# Recognizing a bacterial LprI-like domain with a minibinder

The surface covered in this study was formed by several helices and their adjoining loops, with exposed hydrophobic side chains bordered by acidic groups and open backbone. It belonged to a bacterial lysozyme inhibitor LprI-like N-terminal domain-containing protein.

Target sequence: MKCYPALLLLLATTAAQAGDDCNEPTTQAAMNICAMQDYARADAALNAAYKKLVSTLDKAQLGRLKTAQRAWIGFRDAQCDYEAGAYEGGSIAPLIHSGCLSTLTEQRTKALTALLDMP

Starting binder, 64 residues in four helices: QEILTPKELSKLVKEKKFGSSEEAEEIAEKLFKFLMSMKTLPKKHKKFIKKYFKDPRKFLKLFI

In silico complex, binder last:
């Protein structure tokens, strides 16, 4: 049984804080919270991959990587704002936004890991 | 007839600019197809949206 939002008006708790089942979310609000959690994990994985790659670089290559990463962050944010903006005001917009951020961040992590990994 | 973008379709839904149940279902189908074609929308999100599409009126509420 999931927690009812109406019972938590004053507590500002959400389905995510009540241990909502992100394997099978049943409401749009729960799905949006779970999508944000997925993005947080993808972002953490990106940061770990980035730090690993940084540790292998001389000063010149570090500067180039930092420039590339800043440009990529700008692209990610702008692209996902654009994609979610088509649905502005609807409860689906946060889902599109978080999903876009997760997908692009996972793709970037794979790209950075490929540069690091010499199997 | 005219090819409407997802933003234009969403605006029609928000403004309730459809006169019949049949028009509402047509708009819902177009929005659903667009969402399913998005490369940036994860599979789990598409799966969740498919559940809503089983009831087109419930699905359209996602856009309001």
């Amino acid at each position: 049984m999931k927690c009812y939002p109406a019972l938590l008006l004053l507590l500002a708790t959400t389905a995510a804080q009540a241990g909502d089942d992100c394997n099978e979310p049943t409401t749009q609000a729960a799905m949006n919270i779970c999508a944000m959690q997925d993005y947080a994990r993808a972002d953490a994985a990106l940061n770990a991959a980035y730090k690993k790659l940084v540790s292998t670089l001389d000063k010149a290559q570090l500067g180039r990587l930092k420039t590339a990463q800043r440009a990529w962050i700008g692209f990610r944010d702008a692209q996902c704002d654009y994609e979610a903006g088509a649905y502005e005001g609807g409860s689906i917009a946060p889902l599109i936004h978080s999903g876009c951020l997760s997908t692009l961040t996972e793709q970037r992590t794979k790209a950075l890991t490929a540069l690091l990994d010499m199997p | 007839q005219e090819i409407l973008t997802p933003k234009e379709l969403s605006k029609l839904v928000k403004e309730k600019k459809f006169g019949s149940s049949e028009e509402a279902e047509e708009i819902a189908e177009k929005l659903f197809k667009f969402l399913m074609s998005m490369k940036t929308l994860p599979k789990k999100h598409k799966k969740f949206i498919k559940k809503y599409f089983k009831d087109p009126r419930k699905f359209l509420k996602l856009f309001i």

All structures and effects described here were computed, and none was measured. Each design was made from the best so far, called the parent, and compared with it. Substitutions always refer to the binder.

## Design 1: I49R + L62I + I64Q

I49 lay against target L95, and I64 grazed the G89–S91 loop. L62 touched target Q28 and I92 and made backbone hydrogen bonds to S91 and I92. The substitutions were predicted to destabilize the complex greatly, leaving no reliable pose. A charge beside L95 or branching at position 62 may have been costly.

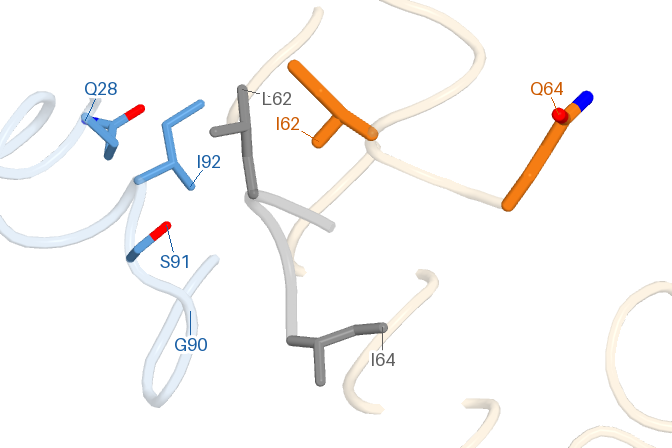
L62I and I64Q overlaid on the parent's pose near target Q28, S91 and I92, with old side chains gray, new ones orange and target residues blue. Dashes in these pictures mark polar contacts in a single prediction; only those that persist from model to model count as bonds in the text.

## Design 2: I49Y + Y52T + F63L

Besides I49, this design replaced Y52, hydrogen-bonded to the target's Q28 backbone, and F63, which rested on target Y87 and I92. The modelled interaction became much weaker, and the binder's placement uncertain. Shrinking the aromatic residues could have left gaps.

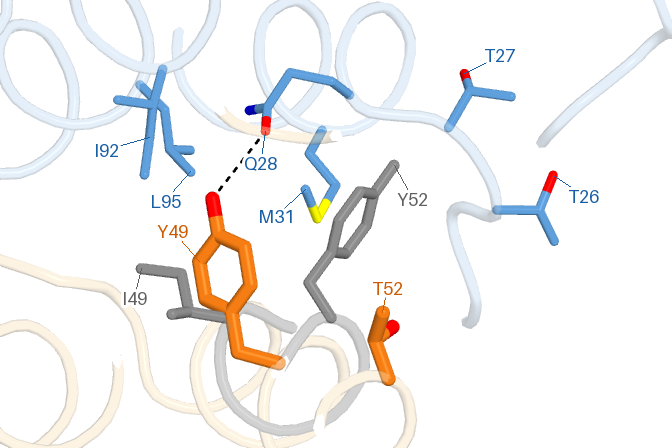
I49Y and Y52T near target Q28, M31 and L95.

## Design 3: F48Q

F48 covered target P25, T27, Q28 and M31. Glutamine left the predicted stability about the same. It still reached P25 and M31, while binder K51 formed a salt bridge with target E24, so the ring seemed dispensable. The parent was kept.

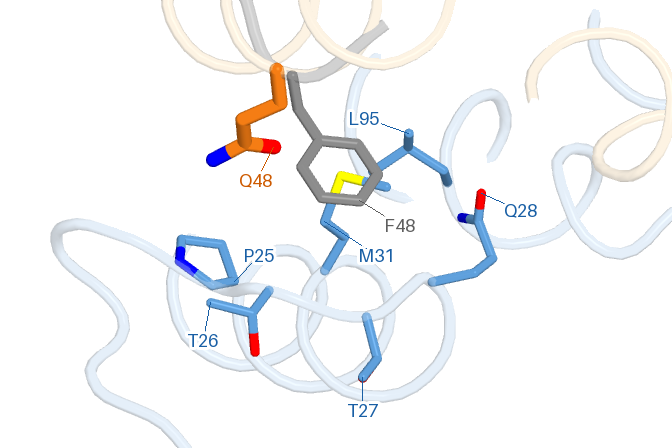
F48Q beside target P25, T27, Q28 and M31.

## Design 4: S10Y + F48M + K61Q

S10 only brushed target A86 and Y87, as K61 did S91, while F48 covered the P25–M31 patch. A large destabilization was predicted. Y10 reached target Y87 and the E88 backbone, but binder K14 lost its hold on E88 and G89. The tyrosine may have displaced it.

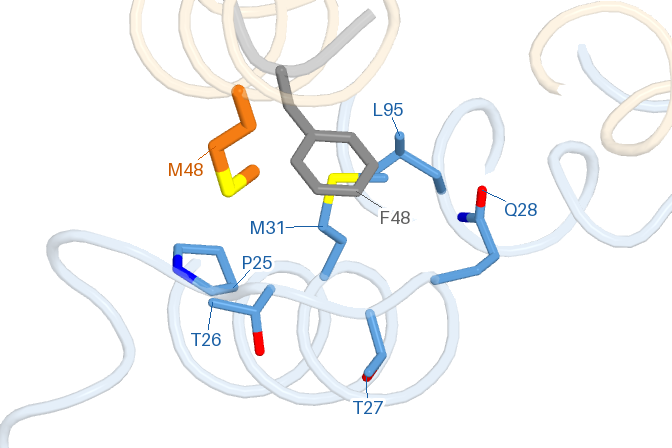
F48M beside target P25 and M31.

## Design 5: K7L + L35F + F48L

K7 touched target A86, L35 sat against Y87 and I92, and F48 lay over P25 and M31. The modelled interaction weakened sharply, with no dependable pose. One possibility was crowding by the larger F35.

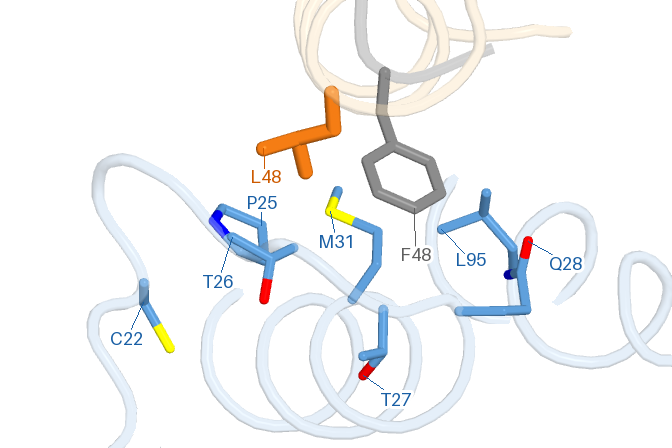
F48L overlaid on the parent's pose near target P25, Q28 and M31.

## Design 6: K7R + K61N + L62M

K7 met target A86, K61 skimmed S91, and L62 touched Q28 and I92 while pairing with the S91–I92 backbone. This combination was predicted to stabilize the complex and became the parent. R7 added a hydrogen bond to the target's G85 backbone, and M62 gave up Q28 but bonded further to S91. Either could have helped, whereas N61 remained peripheral.

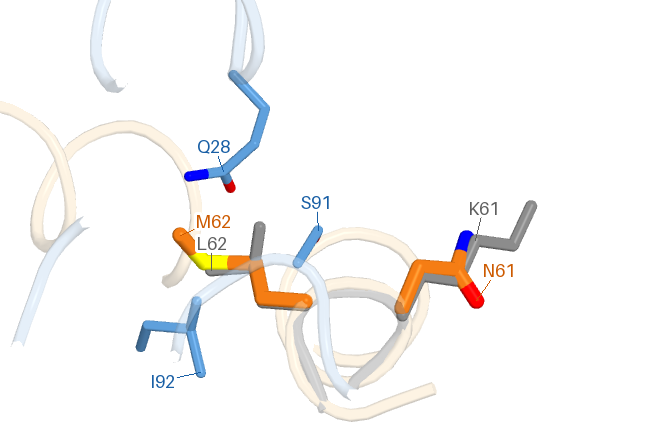
L62M and K61N beside target Q28, S91 and I92.

## Design 7: K39Y + N61Y + M62Q

K39 and N61 made glancing contact with target T103 and S91, respectively, and M62 leaned on I92. The complex was predicted to be far less stable, and no pose could be trusted. Polar glutamine may have suited I92 poorly, though the tyrosines could also have interfered.

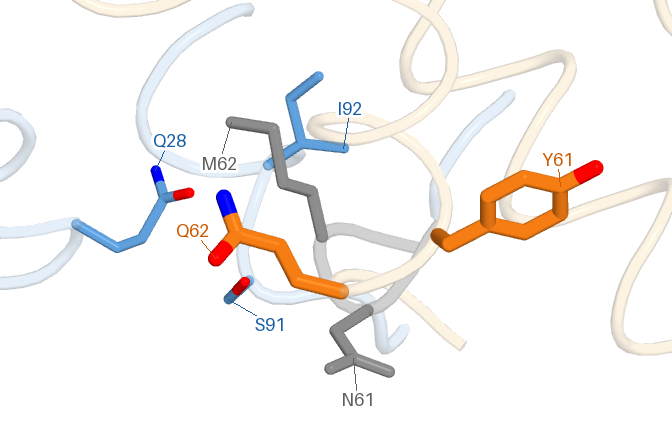
M62Q and N61Y overlaid on the parent's pose near target S91 and I92.

## Design 8: P6V + H45I + F63M

P6 touched target Y87, F63 touched Y87 and I92, and H45 met M31, A35 and L95. The modelled interaction was much weaker. The new residues kept those partners except A35, but binder R7, M38 and F48 lost packing, suggesting a looser fit overall.

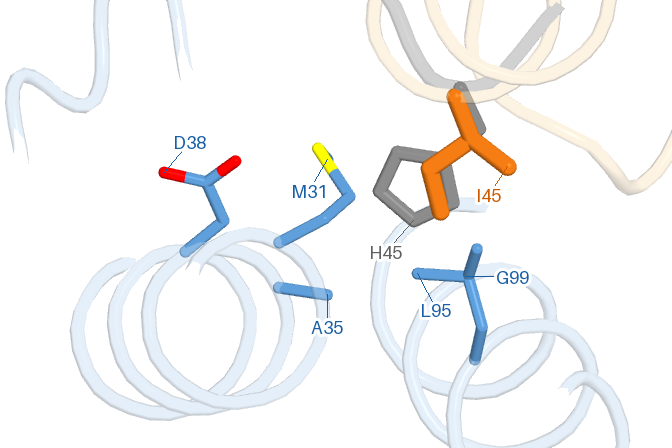
H45I among target M31, A35 and L95.

## Design 9: K14Q

K14 hydrogen-bonded to the target's E88 backbone and lay against G89. With glutamine the modelled interaction grew stronger, and this design became the parent. Q14 kept the hydrogen bond but left G89, and binder I64 gained a backbone bond to target S91. The shorter, neutral side chain may have let this loop settle against the binder.

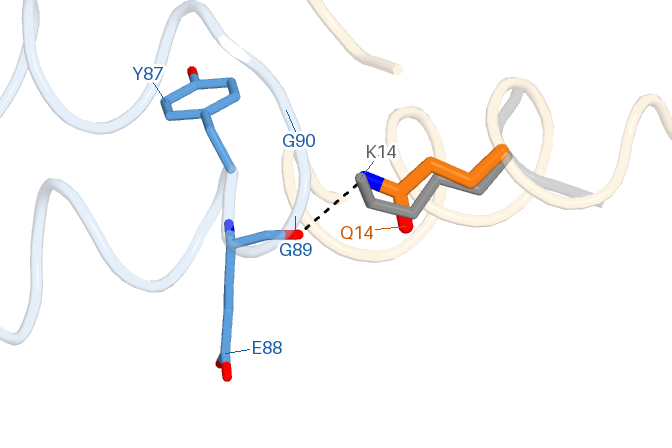
K14Q beside target E88 and G89.

## Design 10: H45Y

In this parent, H45 touched target A35 and L95. Tyrosine made little difference to predicted stability and was not retained. It added contacts with target M31 and C34 and hydrogen bonds to D38 and the A35 backbone. These contacts did not explain the lack of gain.

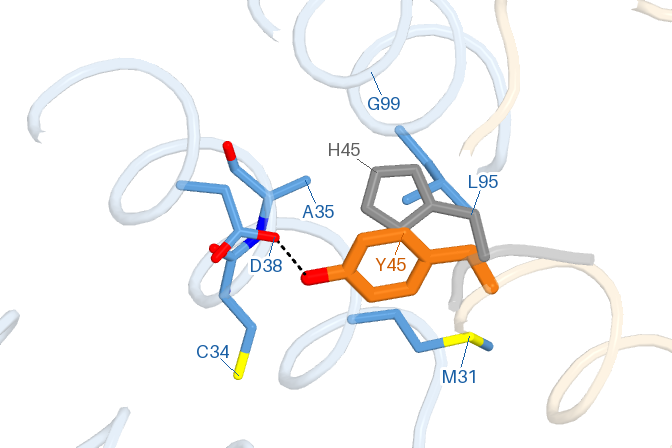
H45Y among target M31, C34, A35, D38 and L95.

## Design 11: M38F + M62F + I64L

Binder M38 touched target E83 and I96, M62 lay on I92, and both M62 and I64 bonded to the S91 backbone. The substitutions were predicted to destabilize the complex severely. F38 traded E83 for Y87, F62 spread to Q28 and M31, and binder Y52 shifted its hydrogen bond from target Q28 to T26. The added bulk may have strained the fit.

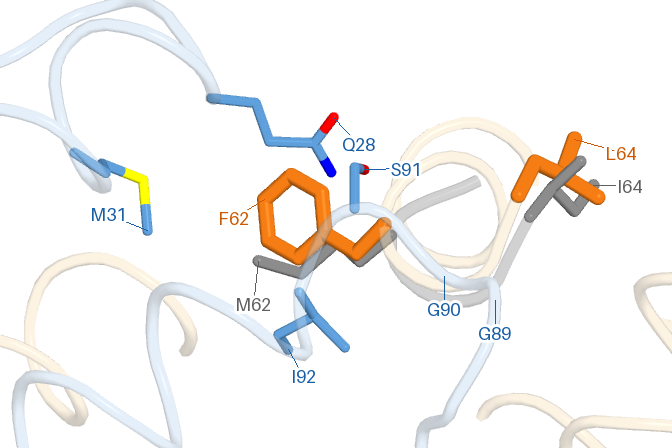
M62F and I64L near target Q28, M31, S91 and I92.

## Design 12: F63R

F63 spanned target Y87 and I92. Arginine made the modelled interaction far weaker and left no credible pose. This single substitution suggested that the hydrophobic patch could not accommodate a charge in place of the ring.

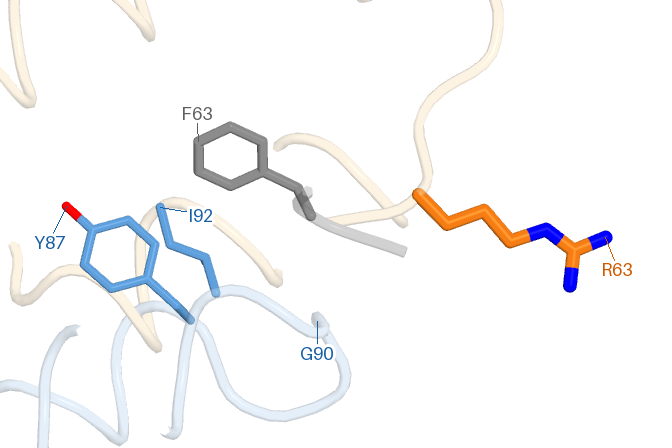
F63R overlaid on the parent's pose near target Y87 and I92.

## Design 13: S10L + T40A + F63N

S10 now hydrogen-bonded to the target's A86 backbone. T40 bonded to target E83 and T103 and touched C100, while F63 covered Y87 and I92. Predicted stability fell steeply, and the pose was unresolved. Losing the hydroxyls or the ring could each have contributed.

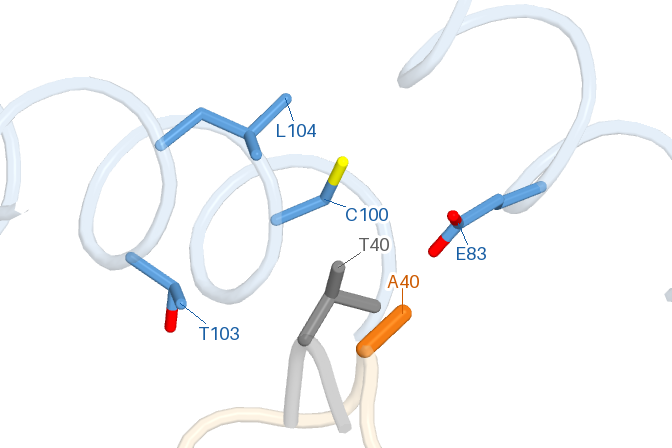
T40A overlaid on the parent's pose near target E83, C100 and T103.

## Design 14: S10T + H45Y + F48Q

S10 bonded to the target's A86 backbone, H45 touched A35 and L95, and F48 by now reached only M31. Together the substitutions were predicted to stabilize the complex, giving a new parent. T10 kept its hydrogen bond and added packing against target Y87. Y45 bonded to target A35 and D38 and, like Q48, reached P25 and M31. Since H45Y and F48Q had each been neutral in earlier parents, the gain may have come from threonine or from the combination.

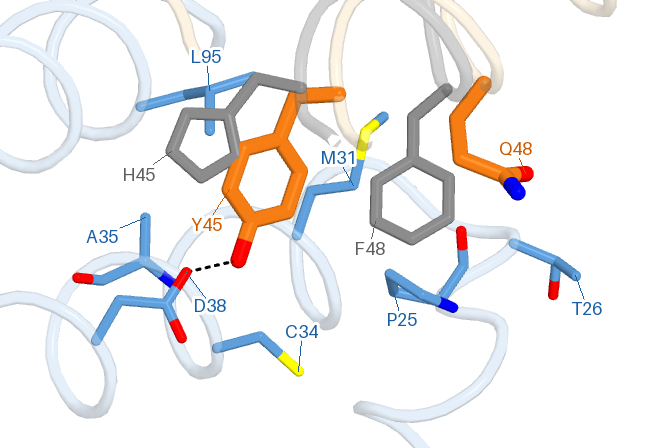
H45Y and F48Q among target P25, M31, A35, D38 and L95.

## Design 15: L35I + Y45P + Y52R

Binder L35 touched target Y87 and I92, Y45 stretched from P25 to D38 and L95, and Y52 bonded to the T26 and Q28 backbone. The modelled interaction weakened greatly. I35 lost I92, P45 kept only L95, and R52 bonded to T26 and T27. Proline removed hydrogen bonds and may also have distorted the third helix.

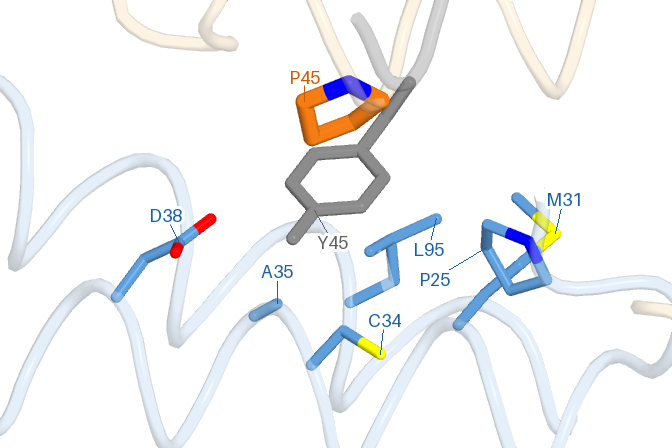
Y45P near target M31, A35, D38 and L95.

## Design 16: K44V

K44 formed a salt bridge with target D38 but also lay near the positive R41. Predicted stability was essentially unchanged, and the parent stayed. V44 made no lasting target contact, so attraction and repulsion may have roughly cancelled for lysine.

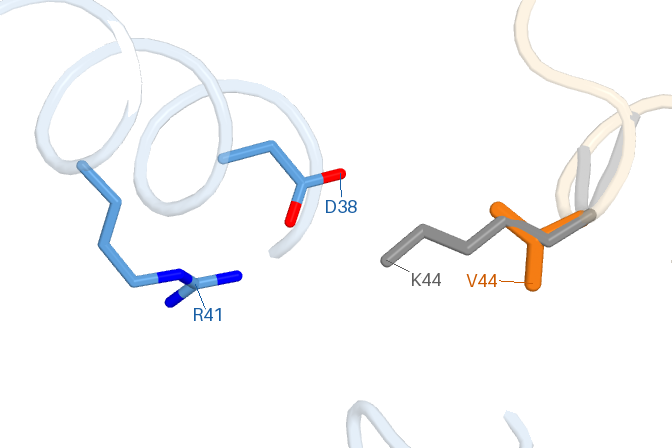
K44V near target D38 and R41.

## Design 17: P6L + M38L + F63Y

Binder P6, M38 and F63 all touched target Y87, with M38 also on I96 and F63 on I92. The complex was predicted to be strongly destabilized. L6 only grazed target A86, L38 moved to E83, and Y63 met Q28, M31 and I92 and paired with the S91–I92 backbone. All had left Y87, a likely reason for the loss.

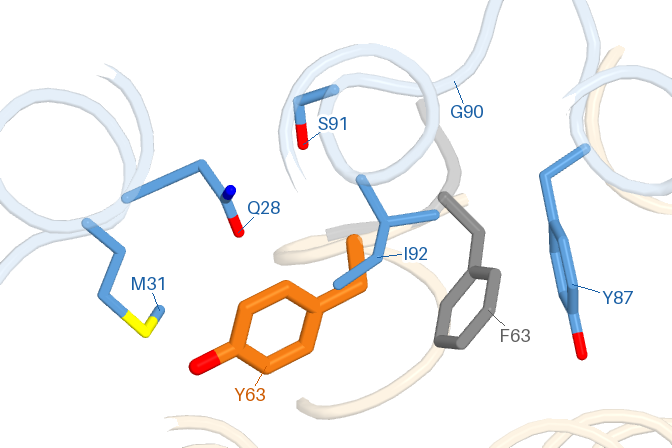
F63Y among target Q28, M31, Y87 and I92.

## Design 18: I64N

The terminal I64 bonded through its backbone to target S91. The modelled interaction held steady with asparagine, which was not adopted. The bond persisted, as expected of a contact that needs no particular side chain.

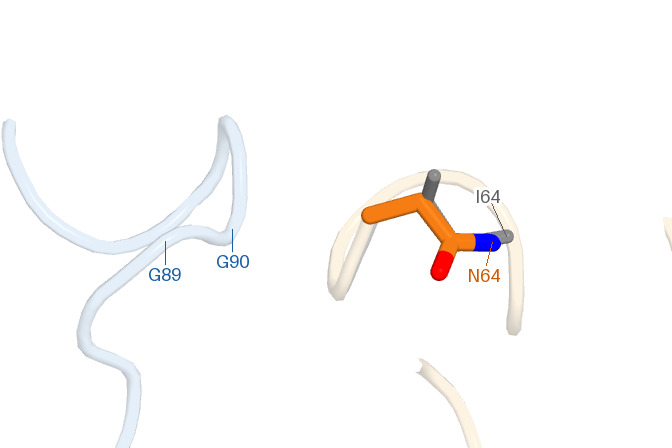
I64N beside target G89 and G90.

## Design 19: R7K + Y52K + M62L

R7 touched target A86 and formed a salt bridge with E88, Y52 bonded to the T26 and Q28 backbone, and M62 held S91 and I92. No appreciable change in stability was predicted, so the parent remained. K7 lost the salt bridge, K52 kept T26 and reached M31, and L62 preserved the backbone bonds. A salt bridge between binder K51 and target E24 may have offset the losses.

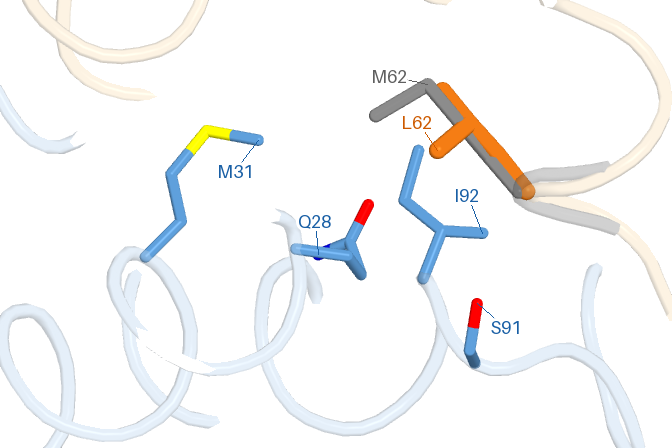
M62L near target Q28, S91 and I92.

## The overall best design

Design 14 was the best, carrying K7R + S10T + K14Q + H45Y + F48Q + K61N + L62M. Its modelled interaction was far stronger than that of the starting binder, and its interface was predicted with confidence.

Final sequence: QEILTPRELTKLVQEKKFGSSEEAEEIAEKLFKFLMSMKTLPKKYKKQIKKYFKDPRKFLNMFI

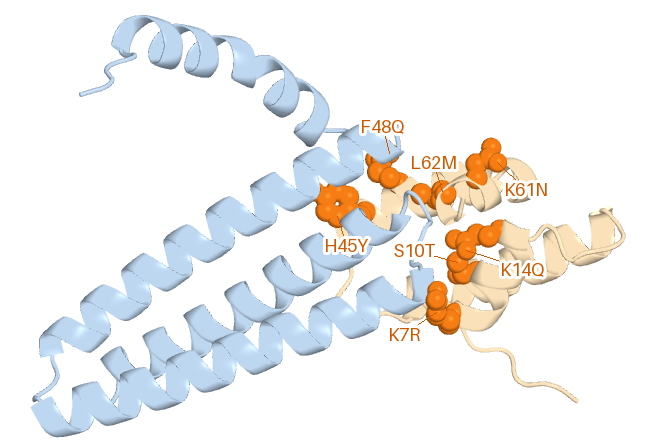
The final complex, with the target pale blue, the binder pale orange and side chains that differ from the start as orange spheres.

## What this target wants from a binder

The predictions favored hydrophobic cover for target Y87, I92 and I96, supplied by binder P6, L35, M38, L41 and F63. Every design that replaced F63 was predicted to be much less stable, although only arginine was tested alone. At binder position 62, methionine or leucine suited target I92 while the main chain paired with the S91–I92 backbone.

Around this core, the models favored modestly sized hydrogen-bonding residues. Binder T10 and Q14 met the target backbone at A86 and E88, and T40 met E83 and T103. Tyrosine at position 45 fitted between target M31, D38 and L95, but accompanied a predicted gain only alongside T10 and Q48. Positions 44, 48 and 64 tolerated change, and extra contacts or salt bridges did not guarantee improvement.

The clearest thing to avoid was arginine at position 63. On weaker evidence from combined substitutions, the predictions also disfavored uncovering target Y87, replacing binder I49, putting proline at 45, and adding bulky rings at 10, 35, 38 or 62.